Interviewer: How does a nanobody grip a surface made largely of loops, where exposed backbone lies among greasy side chains and a few charges? That is the problem at this site on DmsD, a Tat proofreading chaperone from Yersiniaceae.

The target sequence is: MSAESISLTGKVLGATLFYPPGTEEVQPLVALLKANEWMSQWPFASEEAKNQARQMFSQIDAAPENLDDAYQRLFVGPYALPAPPWGSVYLDKESVVFGDSTLALRQWMRENGIEPHLAQAEPEDHIGLLLMMSAWLAENSPSLLDDFLTLHVLPWAGRYFELLIQRAEHPFYLGVALLAGSTLQGWKQQRGLQTPVVDLYF

The starting nanobody is: EVQLVESGGGLVQPGGSLRLSCAASGFTFSSYYDSWVRQAPGKGLEWIGRIFNNGITNYNPSLKSLVTISRDNSKNTLYLQMNSLRAEDTATYYCARSSILSPGETYWGQGTTVTVSS

A model of the two together, with the target as the first chain:
Amino acid sequence: MSAESISLTGKVLGATLFYPPGTEEVQPLVALLKANEWMSQWPFASEEAKNQARQMFSQIDAAPENLDDAYQRLFVGPYALPAPPWGSVYLDKESVVFGDSTLALRQWMRENGIEPHLAQAEPEDHIGLLLMMSAWLAENSPSLLDDFLTLHVLPWAGRYFELLIQRAEHPFYLGVALLAGSTLQGWKQQRGLQTPVVDLYF
Amino acid sequence: EVQLVESGGGLVQPGGSLRLSCAASGFTFSSYYDSWVRQAPGKGLEWIGRIFNNGITNYNPSLKSLVTISRDNSKNTLYLQMNSLRAEDTATYYCARSSILSPGETYWGQGTTVTVSS
């Protein structure tokens, strides 16, 4: 039950943060989140966060910025990203992409027999990839999930979602940020995890 | 004081290749990424790809097989290699540098024009 719930929420939130919204991976998720039925079936987020997210999702069609432009602005560029989605920006000196924390993640994956194959287009510490990896671990290697979350997600993802909430502006990504931040807190609580105290550089 | 200068544009025949350069100067921040963007006449901006100062690249999927972005850190210069050019690749090509540490801080070059015509 909890493994299936982490898998479901990780796949949905990970895909919405990783893939462009016009893709086959995300178009049905946008439709799902705009409907109300997910509210009663979403297992981890607080009722307050779910209600706030639903209110944001109801505003997608009225937003002056279209959804594809929001994705470009928030995840791609060419303008500076308001909330960079890579862990090394937060965890490593000088806020570099592909820093020591990225190498530590690659080493951790190799030591545990995990081969990254989605990371060809992005560093493995992209928040969307980490959420989808959490889903995969919950289903396929659940004994590794707590270490993965504690070492590679929890030290920085809360700050990331805080910034995304502040800076997304587009109601879809604001809703996803509200939902994802609360969902990740729910994962942490259910599994009895502690967020490591680390200095952040972003 | 900060400056990005594109060069290497011009007239090229269909099927040809071209390498564009973008020389950067005056920048003091060390955490950034650079982008190539193009704008065909009468069209909006089309993102081509990006490269980080450590060489990690990411491409527009529709252009990935046609272009290569690289950099030479010793010259503070980035490159766009384009192959098998077609008339639809006619555009003004821009480079941009975005600070990672200071959101909203992005610098643009003037652009260089590529015309693909027989």

Designer: All the structures and outcomes here are computed predictions, untested by experiment. Numbering runs sequentially along each chain, without an antibody scheme. Each trial builds on the current lead, and its edits carry forward only if they improve on it.

Interviewer: What happens with phenylalanine in place of Arg50, in the binder's CDR2?

Designer: The modelled interface deteriorates sharply. Arg50 hydrogen-bonds to the backbone of target Phe75 and Val76, lies against Trp86 and forms a salt bridge with Glu122. Phenylalanine offers neither charge nor hydrogen-bond donors, which may be why the variant has no reliable placement.

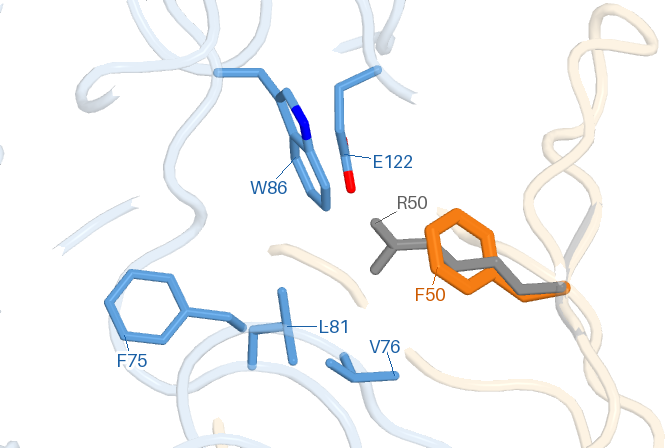
Phenylalanine (orange) in place of Arg50 (gray) is overlaid on the earlier pose, with target Phe75, Val76, Trp86 and Glu122 in blue. The close-ups each come from a single predicted structure, whose polar contacts are dashed; the text counts only contacts that most of the models share.

Interviewer: And methionine in place of Asn58 in CDR2, with aspartate in place of Pro103 and tryptophan in place of Thr106 in CDR3?

Designer: Predicted affinity is far lower, and the binding geometry becomes uncertain. Beforehand, Asn58 bonds to the backbone of target Ala121, Pro103 touches target Phe202, and Thr106 meets target Tyr79 and the Ala80 backbone. No single edit can be blamed.

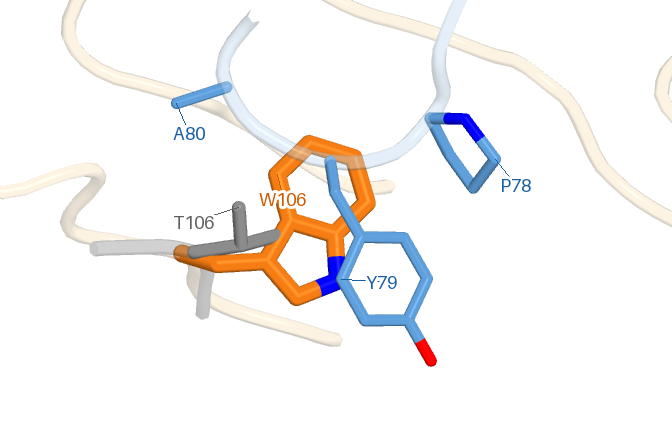
Tryptophan in place of Thr106 is shown beside target Pro78, Tyr79 and Ala80.

Interviewer: What about tryptophan in place of Arg50?

Designer: It is predicted to impair binding severely, leaving no convincing arrangement of the complex. Tryptophan has bulk and a donor, but probably cannot stand in for a charged group that reaches both the target's backbone and Glu122.

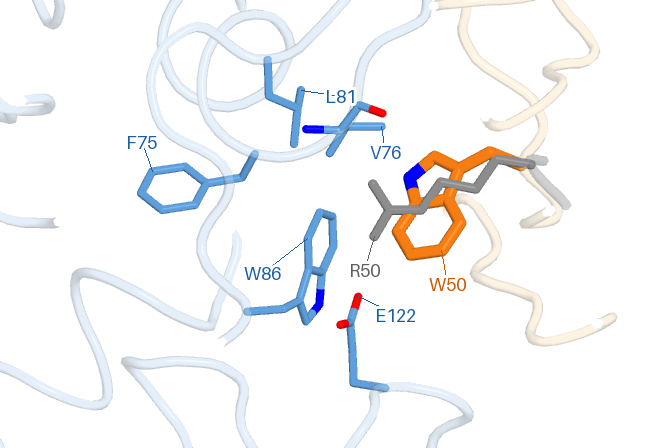
Tryptophan in place of Arg50 is overlaid on the earlier pose near target Phe75, Val76, Trp86 and Glu122.

Interviewer: In CDR1, how does methionine in place of Ser35 fare?

Designer: It is predicted to be strongly deleterious. Either residue touches target Pro78, and some contacts appear elsewhere, but binder Val37 loses Pro78, Tyr33 loses target Leu81, and Ser98 loses its bond to target Ala80. The longer side chain seems to crowd this loop.

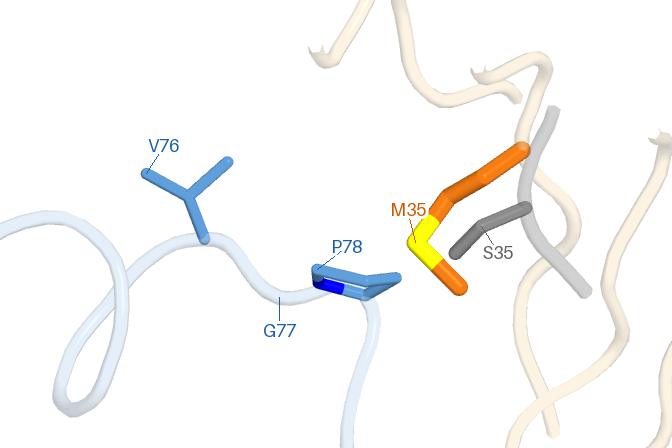
Methionine in place of Ser35 appears with target Val76, Gly77 and Pro78.

Interviewer: Suppose there is isoleucine in place of Tyr33, leucine in place of Ser35 and arginine in place of Thr106?

Designer: The modelled interface deteriorates greatly, with no dependable docking. The original residues all meet the target loop from Pro78 to Leu81, with Tyr33 and Thr106 bonding to its backbone. Lost bonds or crowding could be responsible, but the effects cannot be separated.

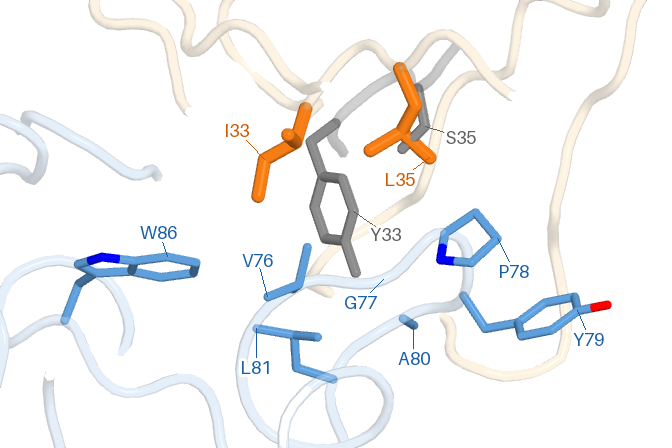
Isoleucine in place of Tyr33 and leucine in place of Ser35 are shown with target Val76 through Leu81.

Interviewer: What does arginine in place of Phe52 do in CDR2?

Designer: Predicted affinity is much lower. Phe52 rests against target Trp86 and Val97, whereas the variant cannot be positioned with confidence. Burying a charge on that hydrophobic patch is probably costly.

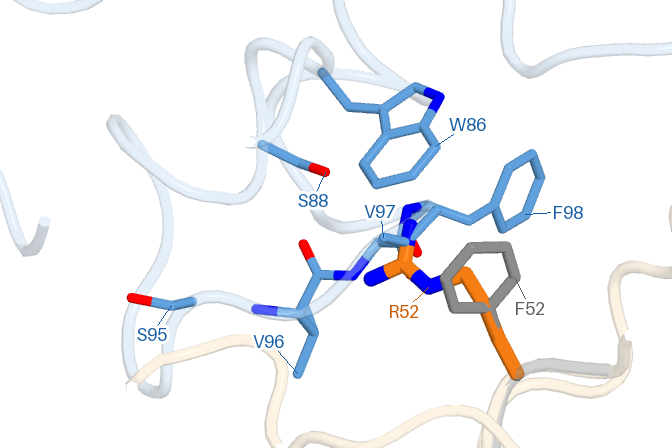
Arginine in place of Phe52 is overlaid on the earlier pose near target Trp86, Val97 and Phe98.

Interviewer: And next door, aspartate in place of Asn53?

Designer: This is predicted to improve binding, and it becomes the current lead. Neither residue keeps a lasting contact with the target. Elsewhere, binder Tyr33 loses target Leu81 and binder Asn58 loses its bond to Ala121, so the contacts do not explain the gain.

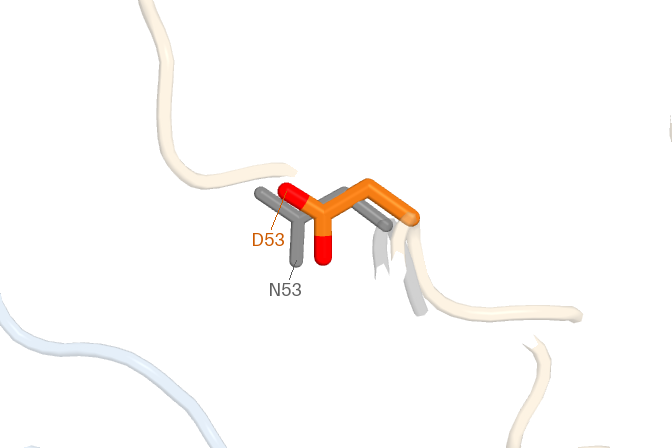
Aspartate in place of Asn53 is shown with no target residue close enough to draw.

Interviewer: What about glutamine in place of Phe52, plus threonine in place of Ser98 and methionine in place of Ser99 in CDR3?

Designer: The modelled interface improves, and all three carry forward. Gln52 keeps target Val97 but loses Trp86. Thr98 still bonds to the target's Pro78 backbone and touches Ala80, though without the bond to Ala80. Met99, like the serine, only grazes Ala80. Among other shifts, binder Tyr33 gains target Leu81 and Trp86, while binder Ile56 leaves target Phe98. This trial cannot apportion the credit.

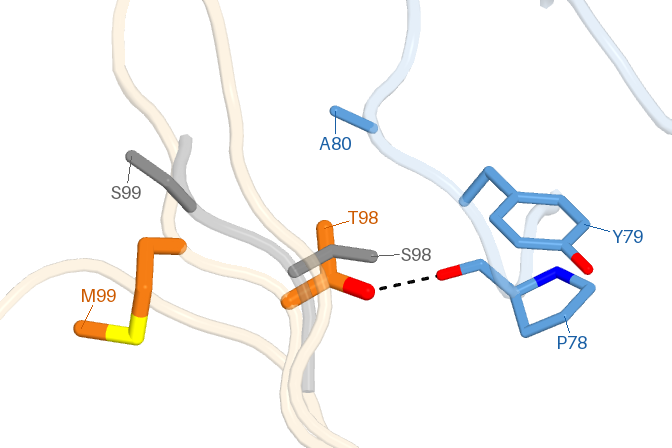
Threonine in place of Ser98 and methionine in place of Ser99 appear with target Pro78, Tyr79 and Ala80.

Interviewer: How does valine in place of Tyr33 fare?

Designer: It is predicted to be highly deleterious, and no clear binding mode emerges. Tyr33 bonds to the backbone of target Tyr79 and lies against Leu81 and Trp86. Valine lacks the hydroxyl and is probably too short to span those residues.

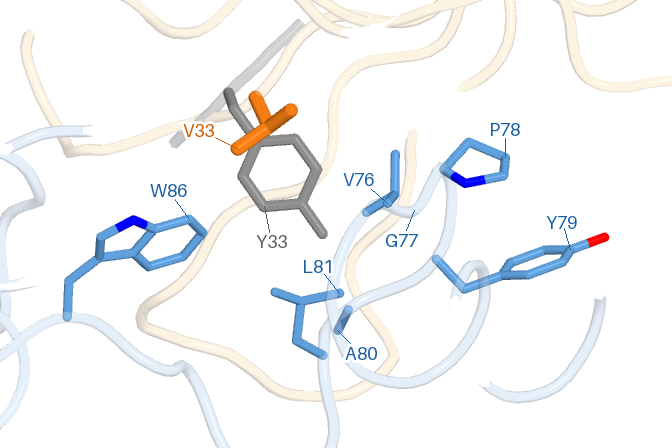
Valine in place of Tyr33 is shown with target Tyr79, Leu81 and Trp86.

Interviewer: And phenylalanine in place of Ile56, in CDR2?

Designer: Predicted affinity is about the same, so Ile56 stays. The ring keeps isoleucine's contacts with target Ala121, Glu122 and Pro123 and adds Phe98 and Gln120. Touching more of the target does not necessarily make a better design.

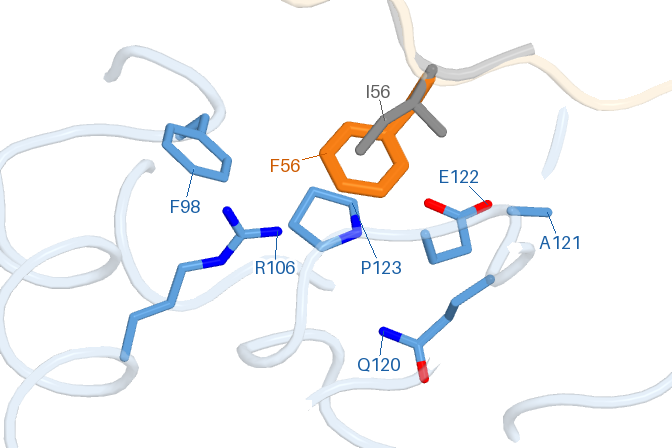
Phenylalanine in place of Ile56 appears with target Phe98 and Gln120 through Pro123.

Interviewer: What follows from leucine in place of Ser31, in CDR1?

Designer: The modelled interface deteriorates badly, leaving the binder's position unresolved. Ser31 bonds to the backbone of target Ser95 and touches Val96. A larger, nonpolar side chain may prevent that close approach.

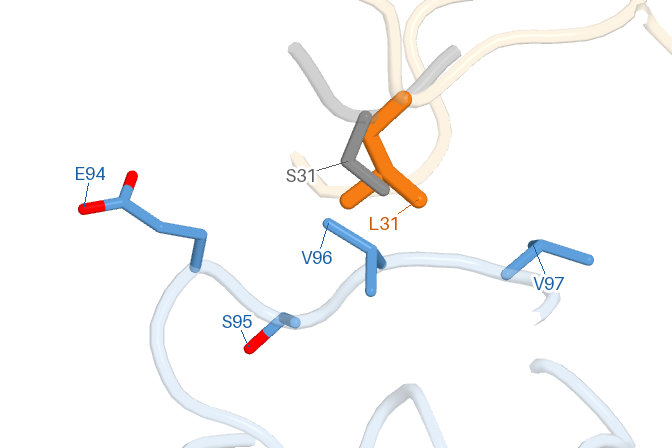
Leucine in place of Ser31 is shown beside target Glu94 through Val97.

Interviewer: And tryptophan in place of Ser35?

Designer: It is predicted to impair binding greatly, with no trustworthy model of the complex. Serine fits against target Pro78. Taken with methionine, and less directly the trial containing leucine, this suggests there is little spare room.

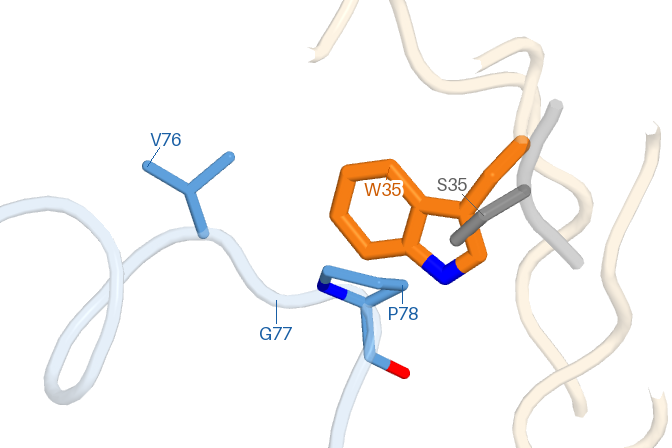
Tryptophan in place of Ser35 appears with target Val76, Gly77 and Pro78.

Interviewer: What about phenylalanine in place of Gln52?

Designer: Predicted affinity is higher, and this reversion becomes the current lead. Glutamine touches only target Val97, while the ring also reaches Trp86, Phe98 and Pro123. Binder Asn58 regains its bond to Ala121, and Ile56 trades target Glu122 and Pro123 for Phe98. The patch seems to prefer an aromatic ring, tolerate a neutral amide and reject arginine. The earlier gain therefore probably comes from binder Thr98, Met99 or both.

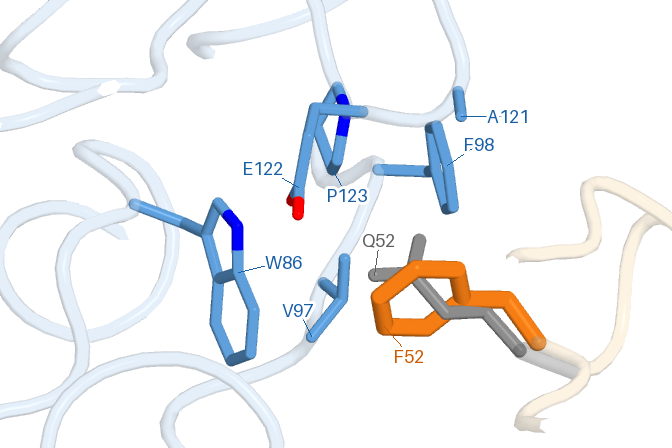
Phenylalanine in place of Gln52 is shown with target Trp86, Val97, Phe98 and Pro123.

Interviewer: Suppose there is alanine in place of Arg50, valine in place of Asn58 and, in CDR3, valine in place of Glu105?

Designer: Together they are predicted to be severely deleterious, and the pose is in doubt. Alanine cannot reproduce arginine's polar links, and valine replaces a residue bonded to target Ala121, while Glu105 merely brushes target Ala80. Losing Arg50 is a plausible cause given its other replacements, but is not isolated here.

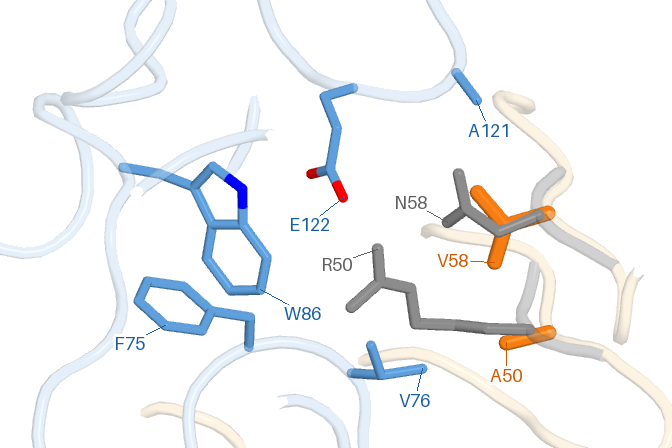
Alanine in place of Arg50 and valine in place of Asn58 are overlaid on the earlier pose near target Phe75, Val76, Ala121 and Glu122.

Interviewer: How does valine in place of Ile56 fare?

Designer: The edit is predicted to be neutral and is not kept. Both side chains touch target Phe98 and Ala121. This position appears to accept hydrophobic residues of quite different sizes.

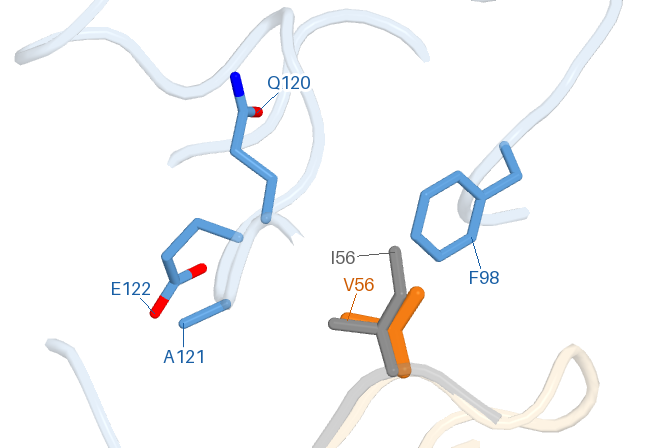
Valine in place of Ile56 appears with target Phe98, Gln120, Ala121 and Glu122.

Interviewer: And isoleucine in place of Thr98?

Designer: Predicted affinity is far lower. Isoleucine touches target Pro78 and Ala80, but threonine's hydrogen bond to the Pro78 backbone disappears. Although binder Thr106 picks up a bond there, Tyr33 loses its bond to target Tyr79 and Ser35 loses Pro78. Since serine and threonine both fit, a small side chain with a hydroxyl seems to matter.

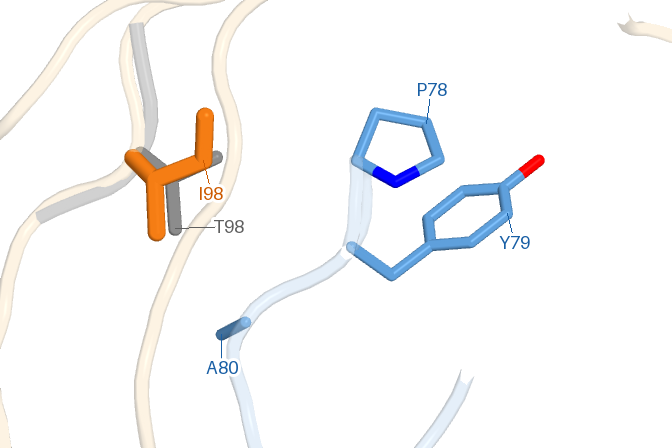
Isoleucine in place of Thr98 is shown beside target Pro78, Tyr79 and Ala80.

Interviewer: What does phenylalanine in place of Ile100 do in CDR3?

Designer: The modelled interface deteriorates, though less drastically, so Ile100 stays. The ring exchanges target Val89 for Pro84, Trp86 and Val97, while binder Tyr33 loses Trp86. The two binder aromatics may compete for that surface.

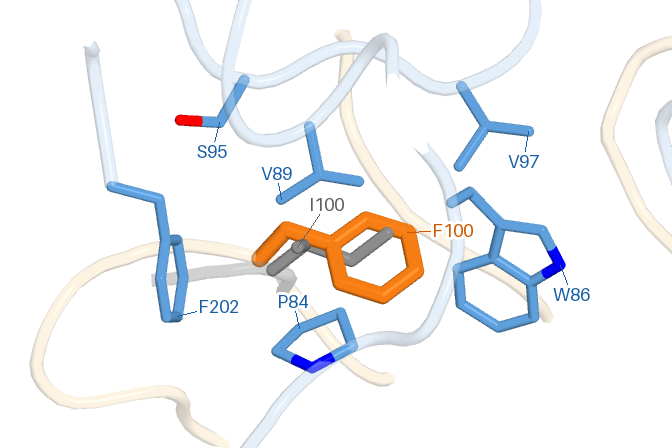
Phenylalanine in place of Ile100 appears with target Pro84, Trp86, Val89 and Val97.

Interviewer: Which design comes out best overall?

Designer: The one with aspartate in place of Asn53, threonine in place of Ser98 and methionine in place of Ser99. Its interface is modelled with confidence, and its predicted affinity is far higher than the starting design's.

Its sequence is: EVQLVESGGGLVQPGGSLRLSCAASGFTFSSYYDSWVRQAPGKGLEWIGRIFDNGITNYNPSLKSLVTISRDNSKNTLYLQMNSLRAEDTATYYCARTMILSPGETYWGQGTTVTVSS

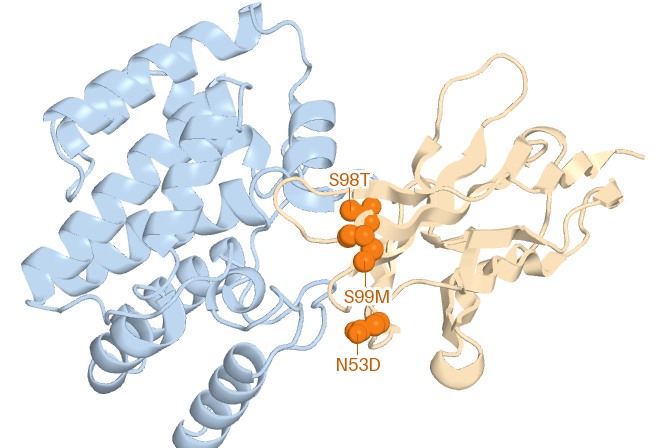
The final complex shows the target in pale blue and the binder in pale orange, with side chains that differ from the start as orange spheres.

Interviewer: So what does this target want from a binder?

Designer: The predictions favor polar groups that reach its exposed backbone, surrounded by well-fitted hydrophobic packing. On the binder, that means arginine at 50 for target Phe75, Val76 and the charge of Glu122, tyrosine at 33 for target Tyr79, serine at 31 for target Ser95, and a small hydroxyl-bearing residue at 98 for target Pro78. Binder Ser35 also cradles that proline, along with framework Val37, Trp47 and Trp108, which no trial varies.

For packing, they favor phenylalanine at 52 and isoleucine over phenylalanine at 100, while 56 accepts valine, isoleucine or phenylalanine. Asp53 is favored without a clear structural reason, and Met99 is supported only alongside Thr98. They argue against adding bulk at 31 or 35, placing a positive charge at 52, and trading the hydrogen-bonding side chains at 33, 50 or 98 for hydrophobic ones.